# Side-chain edits in a nanobody directed at a DEAD/DEAH box helicase

The target is a DEAD/DEAH box helicase from Enterobacteriaceae, possibly a single domain of the protein. The site is formed mainly by helices and adjoining loops, and the binder is a nanobody of 119 residues.

Target sequence: MNQRRKVITYVDAICGSGKSTTLQHYIKSSLLTNSEAIPPRFLLVMPTHELCGQVREELEQRRRVKSYHVDTETEAVNLLISTLEYDFQHSVIICTHQCFIHYCYRAALETELQNLLRNFSIFVDE

Starting binder sequence: QVQLVESGGGLVQAGGSLRLSCAASGITLSDATTGWYRQAPGKERELVAGIRAGSDKTYYADSVKGRFTISRDNAKNTVYLQMNSLKPEDTAVYYCAARLASDPNRVYWGQGTQVTVSS

Modelled complex:
Amino acid sequence: MNQRRKVITYVDAICGSGKSTTLQHYIKSSLLTNSEAIPPRFLLVMPTHELCGQVREELEQRRRVKSYHVDTETEAVNLLISTLEYDFQHSVIICTHQCFIHYCYRAALETELQNLLRNFSIFVDE
Amino acid sequence: QVQLVESGGGLVQAGGSLRLSCAASGITLSDATTGWYRQAPGKERELVAGIRAGSDKTYYADSVKGRFTISRDNAKNTVYLQMNSLKPEDTAVYYCAARLASDPNRVYWGQGTQVTVSS
């Protein structure tokens, strides 16, 4: 298994209902099947802060999945960086497209930020 | 087997200082990103400070910046949290956690140490 490849998984959401529910179910199933190993970690990239908050609430309340939404409008990329690097307690980190695009711009300049993304299964919801 | 053991917690007056230690066995902390977290009653656990594997790069939450200092002693395989100018709001159970750069999905947690700051 070549561990140097980045894996970015793309999910095209239609109206935000069926595909979001399927993704949440997939995340929960993945966490349950890794009960003896350190659970996989997920980065969810959503179009708006409102949708980020909705998905977080659904993961927490309906799926009992610990998740964190990077929910600031200012300097959100700095909060995302620190969260990806140091948040060891949430299985799912959630941010907006704008925040993630800025992260990727910074990561093009910093190998450490590229390496941080390798720690996550990344899903982009359009 | 990996083990992280926190020590240094206790009862202290507001304005005082404490130094927390996170001693590791079975893992080399210079190869691990280590964080300090805290959880007060009725609140979610929050990241307080972090130090990156293989470097001196550190992170502090805004609520503790300028008052807390994280450091690593590679010879003792120990990470410290120096807490100065303590406030009652810093009262919590403090946990250390470490993640190896070589195995980024594996995180090890300590058992926690209580810090109580009285006014």

The site includes the target's aromatic Tyr86 and Phe88, acidic Glu85 and Glu112, basic Arg41 and aliphatic Ile38. All structures, and all judgements of whether an edit strengthens, weakens or preserves binding, are computed rather than measured. Each design is made from, and compared with, the best so far, called the incumbent.

## Tyr59Trp/Ala97Leu

Binder Tyr59, in CDR2, rests against target Ser82 and Tyr86, while Ala97, in CDR3, meets target Phe88. The double edit is predicted to compromise affinity severely. No reliable binding pose emerges. Both replacements add bulk and may crowd the target's aromatic rings, but their effects cannot be separated.

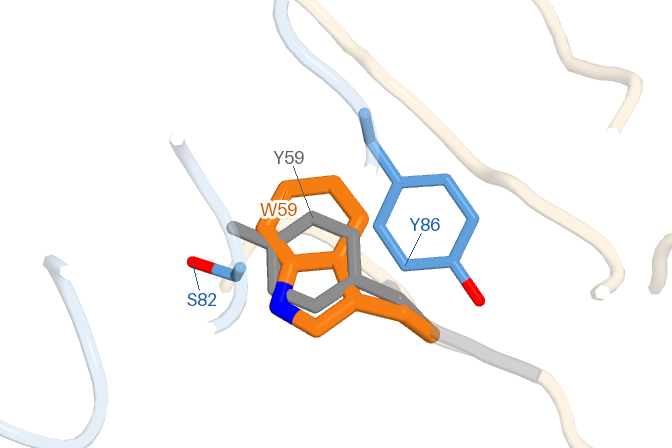
Tyr59Trp beside target Ser82 and Tyr86, with the old side chain gray, the new one orange and target residues blue. Here and below, any dashes link polar atoms that lie close in one sampled model; the discussion ignores those that don't recur across predictions.

## Gly50Asn

Gly50, in CDR2, only grazes target Tyr86. The modelled complex bearing Gly50Asn is likely much looser than the incumbent's. The binder cannot be placed with confidence, perhaps because Tyr86 needs the room that glycine leaves.

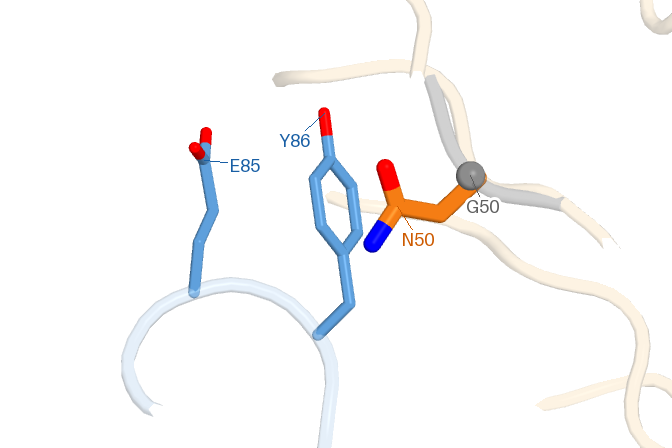
Gly50Asn with target Glu85 and Tyr86.

## Ile51Pro

The next CDR2 residue, Ile51, also makes marginal contact with target Tyr86. With Ile51Pro, predicted binding deteriorates sharply. The pose is uncertain, but proline lacks an amide hydrogen and restricts the backbone, so it may distort the strand leading into CDR2.

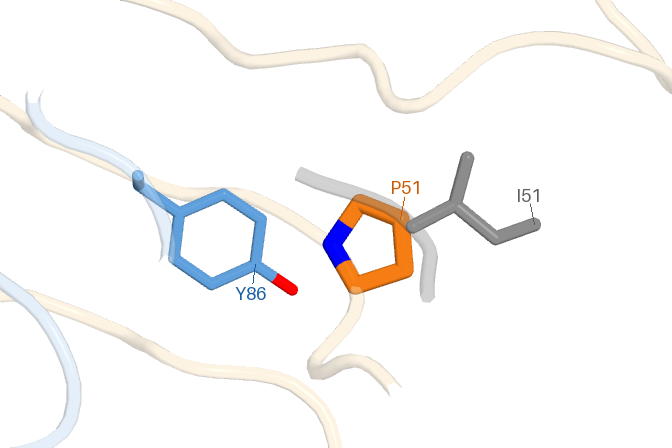
Ile51Pro with target Tyr86.

## Gly35Phe

Gly35, in CDR1, lightly touches target Phe88. Introducing Gly35Phe greatly decreases computed affinity. No dependable complex is obtained, and a plausible reason is that the new ring competes for space with the target's own aromatic side chains.

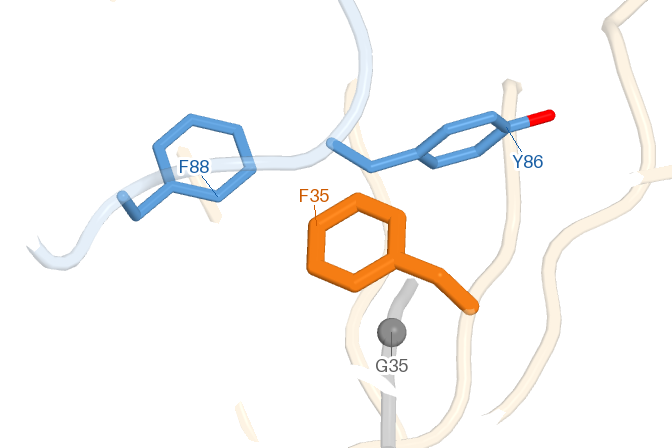
Gly35Phe with target Tyr86 and Phe88.

## Thr33Ala/Val107Leu

Thr33, in CDR1, lies against target Tyr86 and Phe88, and Val107, in CDR3, against Phe88. The paired edit is expected to compromise affinity, so the starting design remains the incumbent. The new contacts cannot be assigned reliably. Alanine may give up useful packing, or leucine may fit poorly.

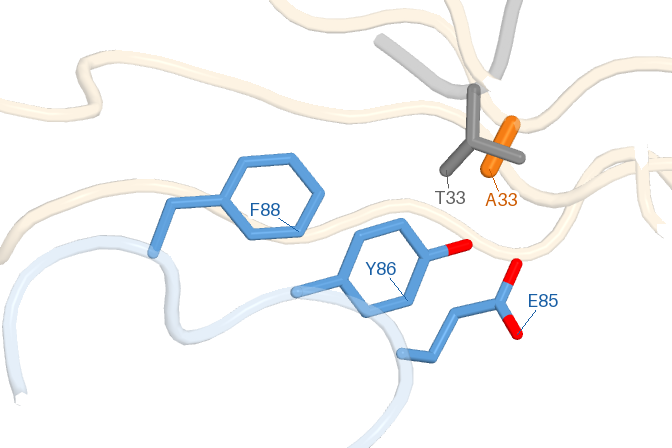
Thr33Ala with target Glu85, Tyr86 and Phe88.

## Thr34Val/Gly35Pro

In CDR1, Thr34 brushes target Tyr86 and Gly35 brushes target Phe88. The modelled complex bearing Thr34Val/Gly35Pro is likely tighter, and this design becomes the incumbent.

Pro35 sits against both target rings, whereas Val34 makes no persistent contact. Binder Tyr37 shifts its packing from target Phe88 to Gln89. Proline's compact, nonpolar ring may fill a space too small for phenylalanine, although valine could contribute from within the nanobody fold, and neither edit is tested alone.

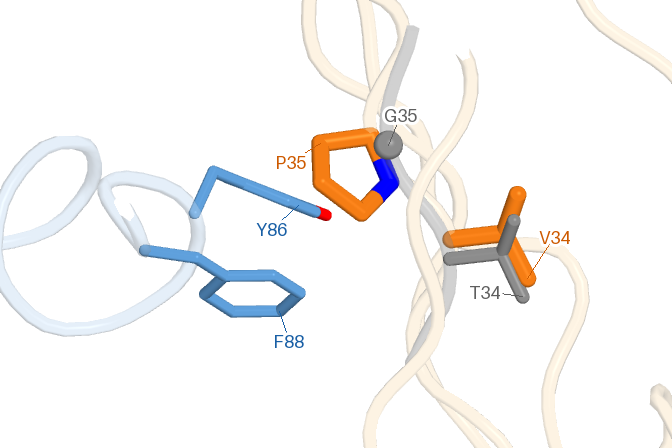
Thr34Val/Gly35Pro with target Tyr86 and Phe88.

## Val107Phe

Binder Val107 contacts target Phe88. With Val107Phe, predicted binding improves, and the edit is carried forward.

Phe107 keeps that contact and also reaches target Arg41. Target Glu85 gains a hydrogen bond from binder Thr33 and a salt bridge with binder Arg99, which no longer lies near the like charge of Arg41. An aromatic face can pack against both another ring and a guanidinium group, which may explain why phenylalanine suits this position.

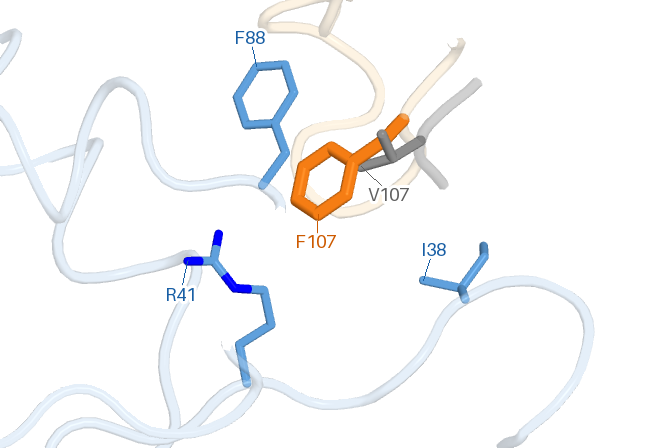
Val107Phe with target Ile38, Arg41 and Phe88.

## Gly54Asn

Gly54, in CDR2, has no consistent contact with the target. Gly54Asn is predicted to leave affinity about the same and is not retained. Asparagine likewise finds no partner. The model loses the bonds from binder Thr33 and Arg99 to target Glu85, and a backbone hydrogen bond between binder Lys57 and target Tyr86, suggesting that these are marginal or variably modelled.

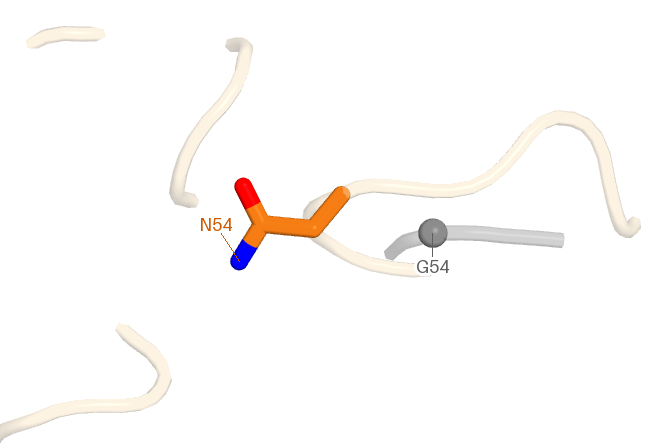
Gly54Asn, with no target residue near enough to draw.

## Ala101Asn

Ala101, in CDR3, makes no lasting target contact. The modelled complex bearing Ala101Asn is likely about as tight as the incumbent's, and alanine stays. Asn101 does not engage the target either, and its amide is presumably accommodated by solvent.

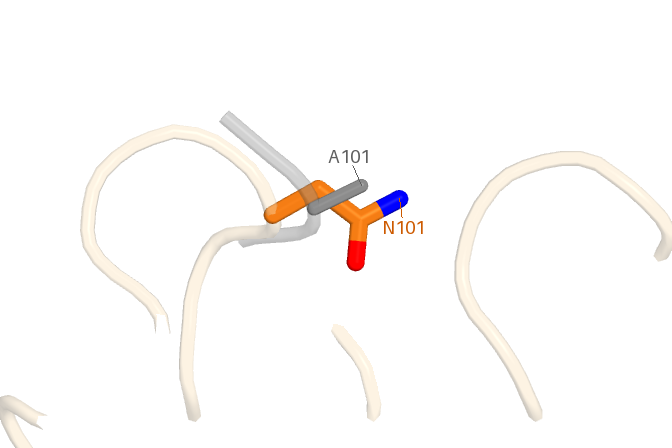
Ala101Asn, with no target residue within drawing range.

## Ala53Ser

Ala53, in CDR2, also lacks a steady partner on the target. With Ala53Ser, predicted binding persists essentially unchanged, and the incumbent stands. The hydroxyl adds no contact. The same bonds to target Glu85 and Tyr86 disappear as with Gly54Asn, again at no evident cost.

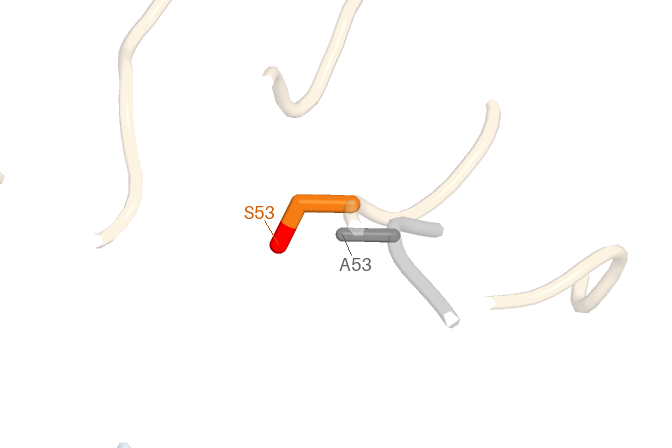
Ala53Ser, with no target residue close enough to show.

## Pro35Leu

Binder Pro35 nestles against target Tyr86 and Phe88. Introducing Pro35Leu decreases computed affinity drastically. No trustworthy pose remains. Since leucine is also nonpolar, hydrophobicity alone seems insufficient, and proline's compact shape or backbone constraint probably matters.

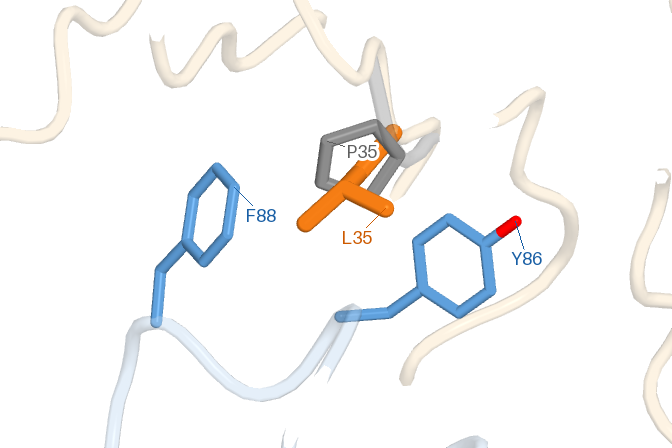
Pro35Leu with target Tyr86 and Phe88.

## Pro35Trp/Ala97Ile

Binder Pro35 and Ala97 both contact target Phe88, and the proline also meets Tyr86. The double edit is predicted to compromise affinity heavily. The binder has no well-defined placement. Crowding would agree with the earlier large substitutions at these positions, although the role of Ala97Ile is not isolated.

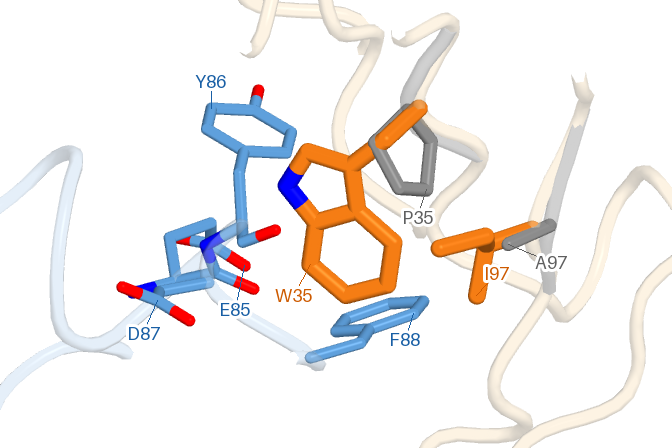
Pro35Trp/Ala97Ile with target Glu85, Tyr86, Asp87 and Phe88.

## Ala98Leu

Ala98, in CDR3, scarcely reaches target Phe88. The modelled complex bearing Ala98Leu is likely little different in strength, and the edit is set aside. Leucine makes the same glancing contact, so its extra bulk probably points away from the interface.

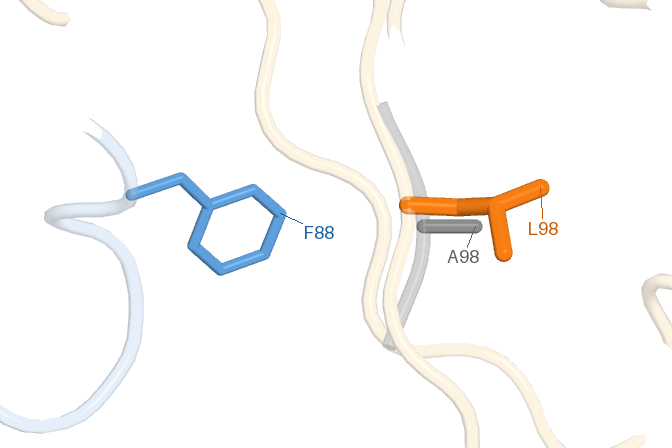
Ala98Leu with target Phe88.

## Asp103Glu

Asp103, in CDR3, makes faint contact with target Ile38. With Asp103Glu, predicted binding improves, giving a new incumbent. Glu103 has no stable target contact, while binder Ser55, in CDR2, gains a hydrogen bond to target Glu112. The local contacts do not explain the gain, which may be indirect.

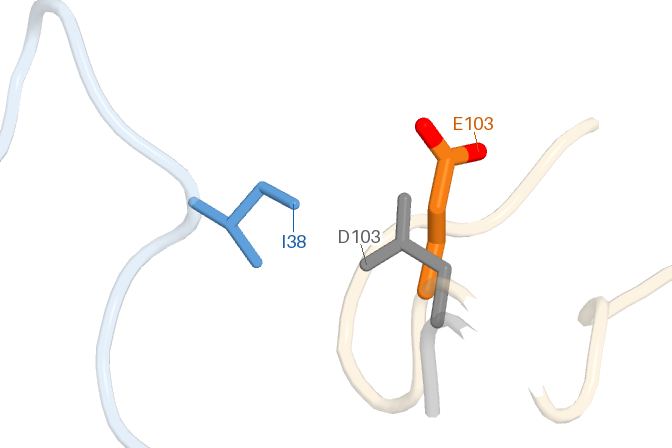
Asp103Glu with target Ile38.

## Pro35Thr/Ala98Tyr

Binder Pro35 engages target Tyr86 and Phe88, while binder Ala98 only skims the latter. Introducing Pro35Thr/Ala98Tyr decreases expected affinity, and neither edit is kept.

Thr35 retains Phe88 but loses Tyr86, and Tyr98 remains peripheral. Binder Thr33 loses its packing and hydrogen bond with target Glu85, and binder Ser55 its bond to target Glu112. A polar threonine may complement the aromatic pair less well than proline, though the tyrosine could share responsibility.

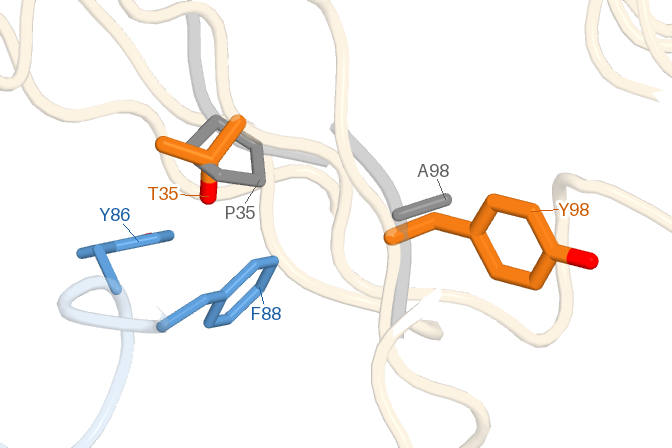
Pro35Thr/Ala98Tyr with target Tyr86 and Phe88.

## The resulting design and the target's preferences

The best design carries Thr34Val/Gly35Pro/Asp103Glu/Val107Phe. It is predicted to bind far better than the starting nanobody, and its interface is modelled with moderate confidence.

Final binder sequence: QVQLVESGGGLVQAGGSLRLSCAASGITLSDATVPWYRQAPGKERELVAGIRAGSDKTYYADSVKGRFTISRDNAKNTVYLQMNSLKPEDTAVYYCAARLASEPNRFYWGQGTQVTVSS

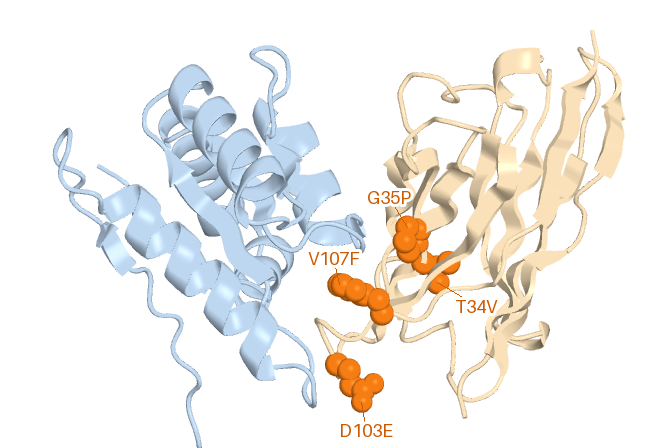
The whole final complex, with the target pale blue, the binder pale orange and side chains that differ from the start as orange spheres.

The predictions favor a close fit around target Tyr86 and Phe88. Binder Thr33, Leu47 and Tyr59 pack against the former, Ala97, Arg99, Phe107 and Trp109 against the latter, and Pro35 against both, while Tyr37 hydrogen-bonds to their backbone. The preferred side chains are a compact proline at binder position 35, accompanied by Val34, and an aromatic ring at 107 that extends to target Arg41. Glutamate is favored at 103 for reasons that remain unclear.

Around this core, basic and hydroxyl side chains meet the target's acids: binder Arg52, Arg99 and Thr33 at Glu85, and Arg52 and Ser55 at Glu112. Some of these bonds appear dispensable, and the edits tried alone at peripheral binder positions 53, 54, 98 and 101 offer no predicted gain. The predictions disfavor large side chains at 35, asparagine in place of Gly50 and proline at 51. On the weaker evidence of paired edits, they also favor keeping position 97 small and leaving Thr33 and Tyr59 in place.